Nanobody mutations against the ribosomal processing cysteine protease Prp

The target is the ribosomal processing cysteine protease Prp from an Oscillospiraceae bacterium.

Target sequence: MTVICFLMREDVIIGFDMKGHSGAGKKGSDIVCAAISSAAYMTVNTITDVLAVKAQVEVSDGSMKLLVGSGDAEKCAATLKGFMLHMKQLARQKPHNIKIMTVNSGKEHYYA

Starting nanobody, numbered sequentially along the chain: EVQLVESGGGLVQAGGSLRLSCVASGIDIDEMFLAWYRQPPGNERDWVATIFDDNTRYADSVKGRFTVSRDNAKNTLYLQMNSLEPEDTATYYCWDQFRDIWGQGTLVTVSS

Predicted complex (target, then binder):
């Protein structure tokens, strides 16, 4: 199962934290992980390279995190909302493979 | 066409309770990313509460007094407001963050 936490400051998406199994293993799980990873990389590349926002990005086996500063959140809003909507629609098709959450990102000093 | 229509506002005494409704049409409410906002007289719109799937979040000023919920069968978002204070006087709006669609608002007046 892949869990995608959208990091919120009030009603604004400022990033996401995605964790789950890598694309190895069961065929159905591989396809779902590939779809999630493809959407996540498009999101990150749009923010970092197309919008030229300096974001905190961490990628490791089965994990991806992105965080933008509060001053850049509006610039990234459409891209992050698009990712969230896409993942919500994919999770409806694969409710046993994908879980989406929203969490408070906390105070500003945690995400400078 | 996607529309949101708020209702349930009115005049209430301090300490009282009121339940607001936001009826969606044109799309299922479980496809939306809904929030309640309020605009006090002469002020900017302030975030009140957000619901995404089973995740709810509240502004500090209303936490413990207000509860957001939805009824998918009725395609309706609710805001239960308890222990109302004069500072809660505002026009209350529902908003779909994915489509940037606002309702027309419903006025709540809390008298002392």
């Amino acid at each position: 199962m892949t869990v995608i936490c959208f990091l919120m400051r009030e009603d604004v998406i400022i990033g996401f934290d995605m964790k789950g199994h890598s694309g190895a293993g069961k065929k159905g799980s591989d396809i779902v992980c590939a779809a999630i990873s493809s959407a996540a990389y498009m999101t990150v590349n749009t923010i970092t390279d197309v919008l030229a926002v300096k974001a905190q990005v961490e990628v490791s086996d089965g994990s991806m995190k992105l965080l933008v500063g509060s001053g850049d959140a509006e610039k990234c809003a459409a891209t992050l909302k698009g990712f969230m909507l896409h993942m919500k629609q994919l999770a409806r098709q694969k409710p046993h493979n994908i879980k989406i959450m929203t969490v408070n990102s906390g105070k500003e000093h945690y995400y400078a | 066409e996607v529309q949101l229509v708020e209702s349930g506002g009115g005049l209430v005494q301090a300490g009282g309770s009121l339940r607001l409704s936001c009826v969606a049409s044109g799309i299922d409410i479980d496809e939306m990313f809904l929030a309640w906002y309020r605009q006090p007289p002469g002020n900017e719109r302030d975030w009140v509460a957000t619901i995404f799937d089973d995740n709810t979040r509240y502004a500090d000023s209303v936490k413990g007094r207000f509860t957001v919920s939805r009824d998918n069968a009725k395609n309706t978002l609710y805001l239960q407001m308890n222990s109302l204070e004069p500072e809660d006087t505002a026009t209350y709006y529902c908003w779909d963050q994915f489509r940037d669609i606002w309702g027309q608002g419903t006025l709540v007046t809390v008298s002392s």

All structures and binding effects described here are computed predictions, not experimental measurements.

1. What do F98L and R99S, neighbors in the nanobody's CDR3, do to binding? Result: Predicted affinity falls. The binder's Phe98 rests against the target's helical residues Met84 and Leu85, while Arg99 only grazes Leu85. The variant has no reliable pose. Leucine may cover this nonpolar patch less well than a ring, though the two mutations cannot be separated.

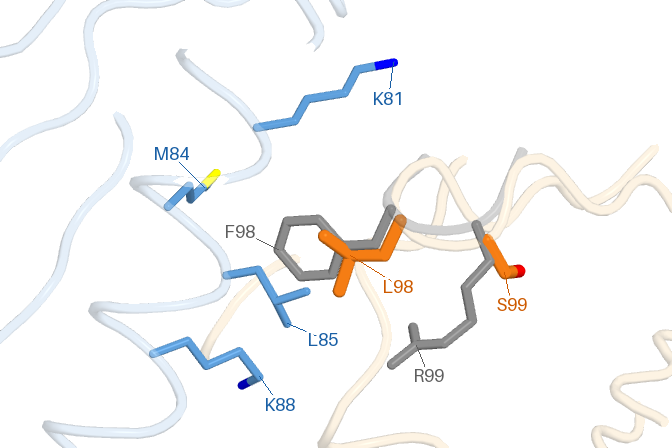
F98L and R99S overlaid on the earlier pose near target Lys81, Met84, Leu85 and Lys88, with old side chains gray, new ones orange and target residues blue. The close-ups each come from a single predicted structure, whose polar contacts are dashed; the description keeps to bonds found in a majority of the models.

2. How does a variant fare with E31Y in CDR1, F52V in CDR2 and F98W in CDR3? Result: The combination is expected to hurt, and the starting design remains the running best. The binder's Glu31 forms a salt bridge with target Arg92, which tyrosine cannot keep. Phe52 lies against target Met84, Lys88, Ile100 and Thr102, a wide span for valine, and tryptophan may crowd Phe98's site. With no dependable pose, each explanation is tentative.

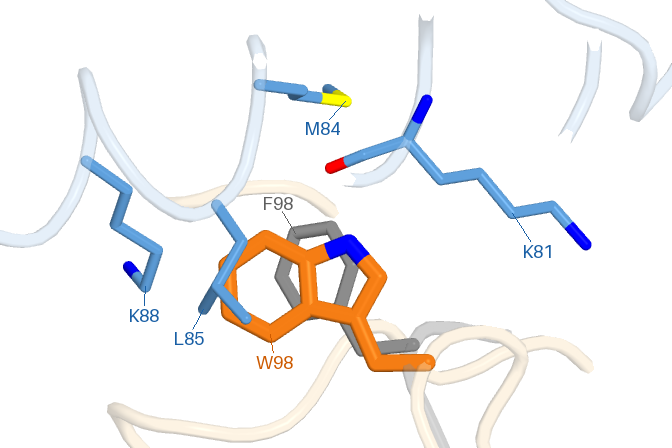
F98W overlaid on the earlier pose beside target Lys81, Met84, Leu85 and Lys88.

3. What follows from D30N in CDR1 with T50K and R57E in CDR2? Result: The nanobody is less likely to bind, by the model, and cannot be placed with confidence. Its Asp30 makes a backbone hydrogen bond to target Lys88, and Thr50 just brushes target Asp11. Arg57 lies against target Met8 and Glu10 and hydrogen-bonds to Asn104 and the Glu10 backbone. Putting glutamate beside that acidic loop is a plausible cost.

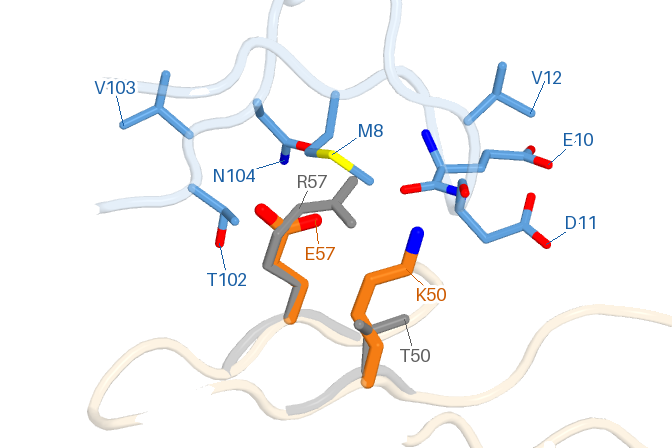
R57E and T50K overlaid on the earlier pose near target Met8, Glu10, Asp11 and Asn104.

4. What is the effect of F33K in CDR1 with D53Y in CDR2? Result: The pair is computed to be unfavorable. The binder's Phe33 covers target Met8 and Met84, and Asp53 pairs with target Lys88. The variant, which has no settled pose, puts a charge where methionines presumably prefer a nonpolar partner and removes one where lysine had an acidic partner.

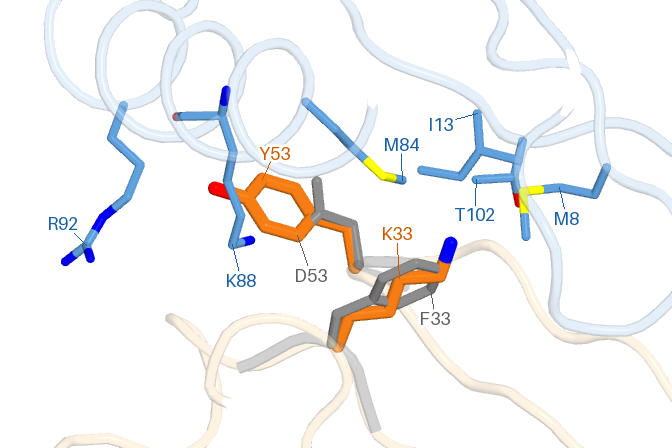
F33K and D53Y overlaid on the earlier pose near target Met8, Met84 and Lys88.

5. How do N55R and R57I in CDR2 combine with F98V in CDR3? Result: They are predicted to impair binding, and no trustworthy pose emerges. The binder's Asn55 hydrogen-bonds to the backbone of Thr102 in a target strand, where arginine may fit poorly. Isoleucine cannot make Arg57's side-chain hydrogen bonds, and valine offers target Met84 and Leu85 less surface than Phe98. Any of these could matter.

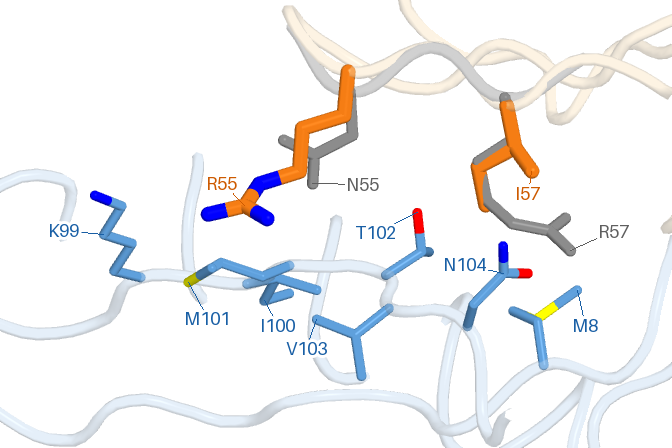
R57I and N55R overlaid on the earlier pose near target Met8, Thr102 and Asn104.

6. What happens when CDR1 takes both E31Y and F33N? Result: Predicted affinity drops, so the starting design stays. The binder gives up both the charge that pairs with target Arg92 and the ring that covers Met8 and Met84. Small, polar asparagine seems a poor match for methionines, but the pose is too uncertain to show new contacts.

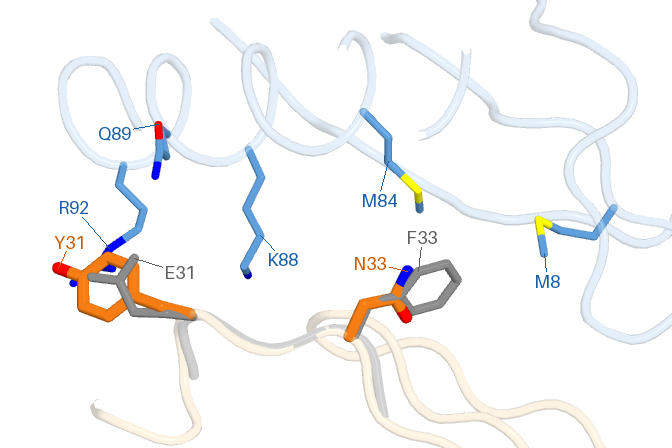
E31Y and F33N overlaid on the earlier pose near target Met8, Met84 and Arg92.

7. What does D100E in CDR3 do on its own? Result: It is expected to help, and the variant becomes the running best. The binder's Asp100 has no stable target contact in the starting design, whereas Glu100 forms a salt bridge with target Lys81. The extra methylene probably makes the lysine easier to reach in this pose. Binder Thr50 and Gln97 also gain hydrogen bonds to target Asp11.

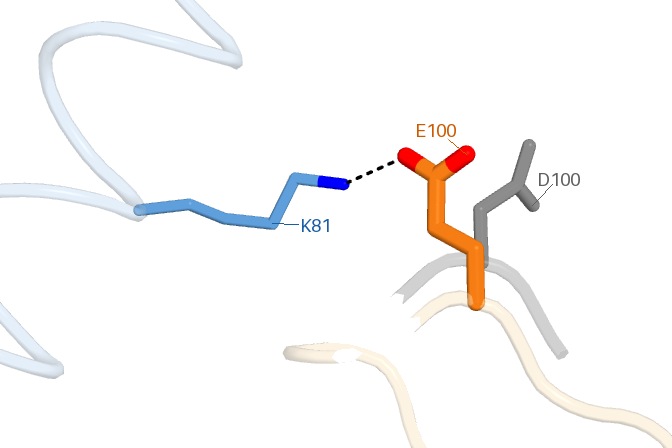
D100E beside target Lys81.

8. With Glu100 carried forward, what is the effect of F52N in CDR2? Result: Predicted affinity falls sharply. The binder's Phe52 spans the target's helix at Met84 and Lys88 and its strand at Ile100 and Thr102. With asparagine there, the model finds no convincing pose. This lone mutation suggests that the site needs a large nonpolar side chain.

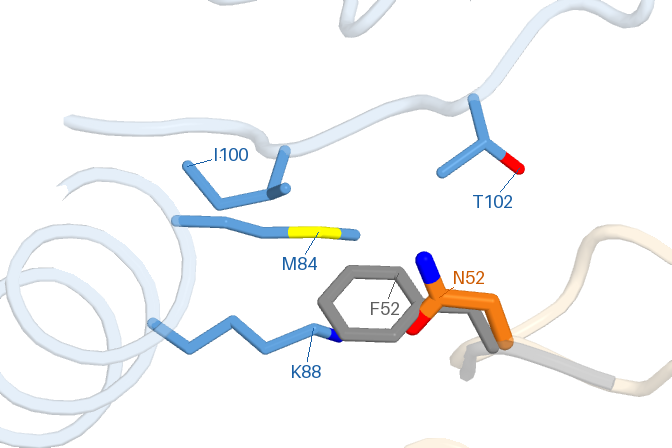
F52N among target Met84, Lys88, Ile100 and Thr102.

9. How does the running best respond to D30F and F33E in CDR1? Result: The pair is computed to be strongly unfavorable and leaves the pose unresolved. In the running best, Asp30 has a salt bridge to target Arg92 as well as its backbone bond to Lys88, and Phe33 rests on target Met84. Losing the salt bridge or pressing a carboxylate against methionine could explain the decline.

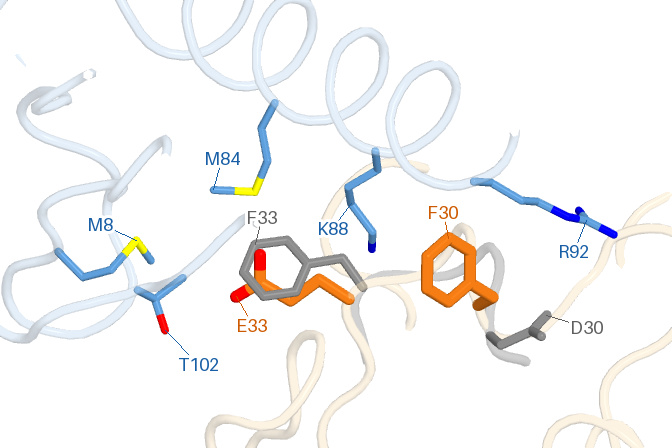
F33E and D30F near target Met8, Met84, Lys88 and Arg92.

10. What about D30F in CDR1 with N55G in CDR2 and W95K in CDR3? Result: This variant is predicted to improve binding, and all three mutations join the running best. The binder's Phe30 keeps the backbone bond to target Lys88 and trades the salt bridge for packing against Lys88 and Arg92, whose long side chains can support a ring. Gly55 gives up Asn55's hydrogen bonds to target Thr102, but neighboring Asp54 now bonds to that residue's backbone and touches Met101. Trp95 only skimmed target Asp11, and Lys95 makes no lasting contact. Hydrogen bonds from binder Thr50 to Asp11 and from Arg57 to the Glu10 backbone disappear. No single mutation can be credited, but tolerance of Phe30 here points to F33E as the likelier problem in variant 9.

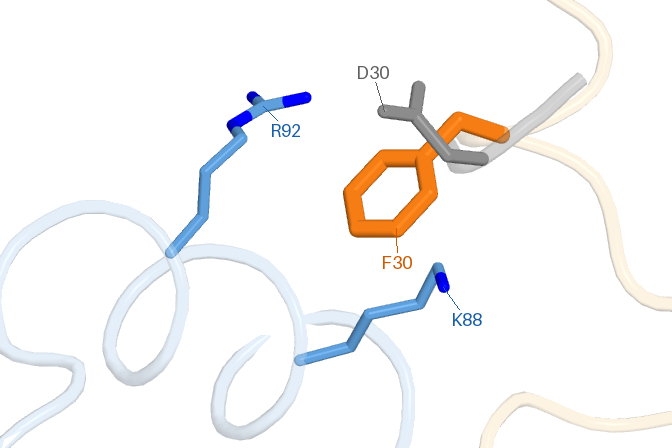
D30F beside target Lys88 and Arg92.

11. What does F98Y, which adds a hydroxyl in CDR3, do to this design? Result: It is expected to hurt badly. The binder's Phe98 now lies against target Met84, Leu85 and Lys88, and the tyrosine variant has no credible pose. The site may lack room or a hydrogen-bond partner for the hydroxyl, so an aromatic ring alone is apparently not enough.

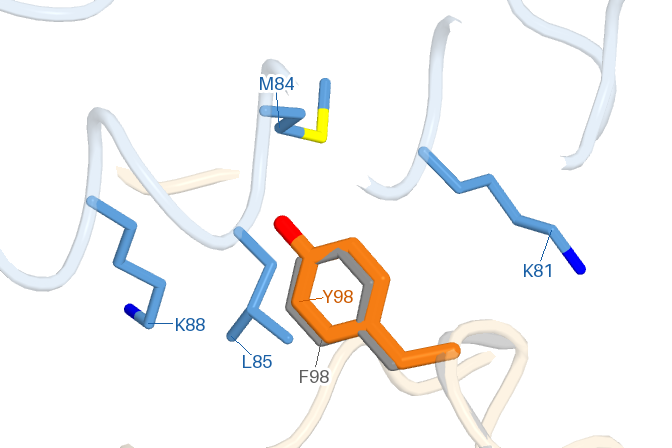
F98Y overlaid on the earlier pose beside target Lys81, Met84, Leu85 and Lys88.

12. How do F30V in CDR1 and F98V in CDR3 fare together? Result: The variant is far less likely to bind, by the model. Both binder rings lie along the target helix, Phe30 at Lys88 and Arg92, and Phe98 at Met84, Leu85 and Lys88. Valine is nonpolar but short, and probably cannot cover the same surface. No firm pose shows which loss matters more.

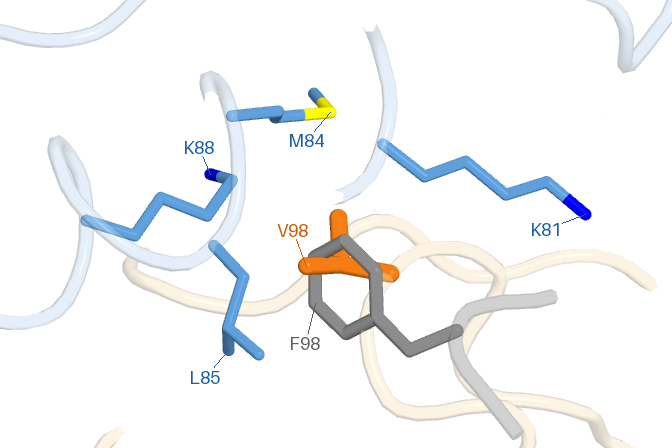
F98V beside target Lys81, Met84, Leu85 and Lys88.

13. What does F30N in CDR1 do by itself? Result: Predicted affinity drops steeply, and the pose becomes uncertain. Asparagine could in principle keep the binder's backbone bond to target Lys88. However, it offers target Arg92 neither phenylalanine's broad face nor the earlier aspartate's charge, which may explain the loss.

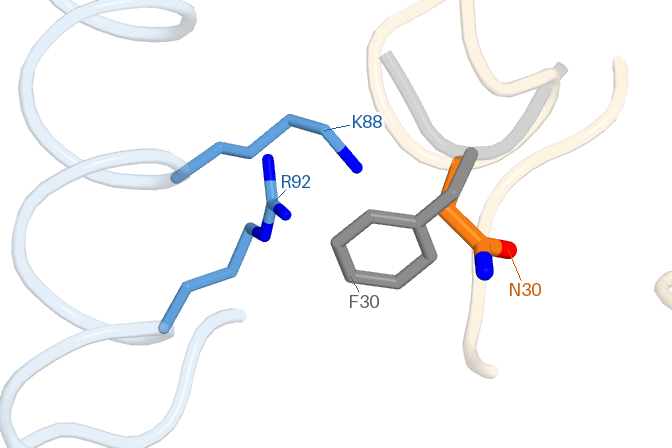
F30N beside target Lys88 and Arg92.

14. What comes of F98L with E100D in CDR3? Result: The pair is predicted to impair binding severely, so variant 10 remains the running best. The binder's Leu98 still touches target Met84, Leu85 and Lys88 and adds Lys81, but the pose shifts, and Asp100 only grazes Lys81 where Glu100 had a salt bridge. Binder Phe52 gains contact with target Met8 and Asn104, and Asp53 with Met101. Meanwhile Phe33 loses its packing on Met84, and framework Tyr37 and Trp47 lose theirs on Asp11 and Glu10, respectively. The new contacts apparently do not make up for the displaced ones.

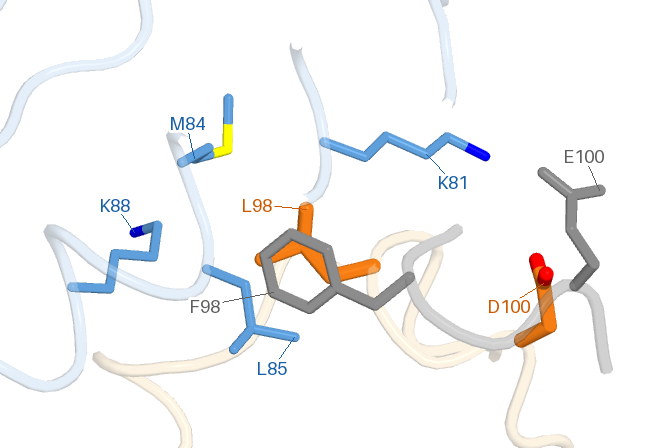
F98L and E100D beside target Lys81, Met84, Leu85 and Lys88.

15. What is the effect of F30E and F33V in CDR1 with F52D in CDR2? Result: The set is computed to be highly unfavorable, with no reliable pose. It removes the binder's rings from target Lys88 and Arg92, from Met8 and Met84, and from the site between Met84 and Ile100. Glu30 might pair with Arg92, but Asp52 brings charge to a position where even neutral asparagine fares poorly.

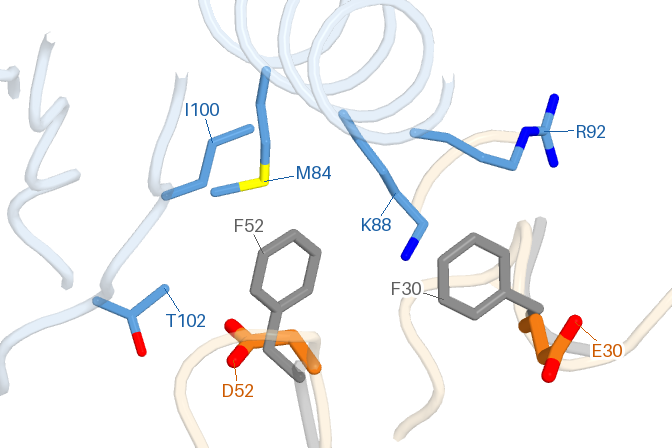
F52D and F30E overlaid on the earlier pose near target Met84, Lys88, Arg92, Ile100 and Thr102.

16. What happens with R57H in CDR2 and E100D in CDR3? Result: Predicted affinity rises, and this variant becomes the running best. The binder's Arg57 hydrogen-bonds to target Thr102 and lies against Thr102 and Asn104. His57 bonds to both the side chain and backbone of Thr102 and rests on Val103, so its compact polar ring seems to suit the strand. Asp100 keeps the salt bridge to target Lys81, showing that either acid can reach it in a suitable pose. That makes R57H the likelier source of the gain and F98L the likelier problem in variant 14, though neither is tested alone.

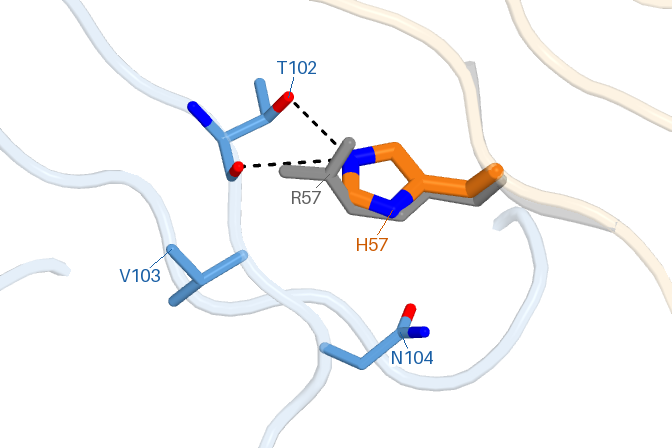
R57H beside target Thr102, Val103 and Asn104.

Variant 16 is the best overall, with a confidently modelled interface and much better predicted binding than the start. It carries D30F, N55G, R57H and W95K, with position 100 back to aspartate.

Final sequence: EVQLVESGGGLVQAGGSLRLSCVASGIDIFEMFLAWYRQPPGNERDWVATIFDDGTHYADSVKGRFTVSRDNAKNTLYLQMNSLEPEDTATYYCKDQFRDIWGQGTLVTVSS

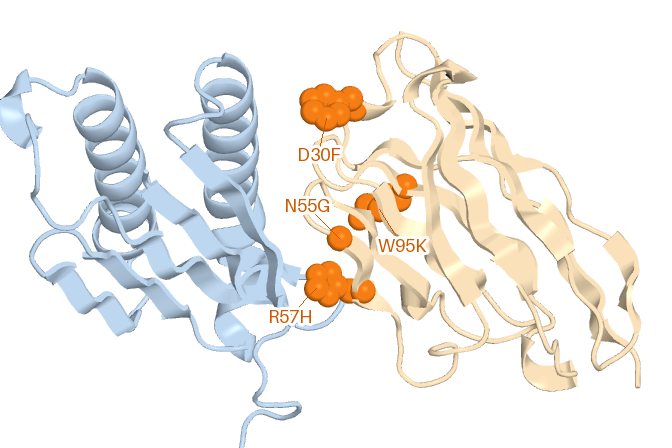
The final complex, with the target pale blue, the binder pale orange and side chains that differ from the start as orange spheres.

For this target, the predictions favor phenylalanines around a nonpolar core: binder Phe33 on target Met8 and Met84, Phe52 between Met84 and Ile100, and Phe98 on Met84 and Leu85. Phe30 extends the packing to target Arg92. The evidence is most direct at binder positions 30, 52 and 98, where single mutations sharply lower predicted affinity. Position 33 changes only alongside other mutations.

Around that core, the predictions favor acids facing the target's basic helix: binder Glu31 for Arg92, Asp53 for Lys88, and aspartate or glutamate at 100 for Lys81. The target strand at Thr102 suits compact hydrogen-bonding partners such as binder Asp54 and His57, while framework Tyr37 and Trp47 meet the target's Glu10 and Asp11 loop. The changes to avoid, by the model, are shrinking the rings at 33, 52 and 98, making those positions polar or charged, adding even a hydroxyl at 98, and putting asparagine at 30.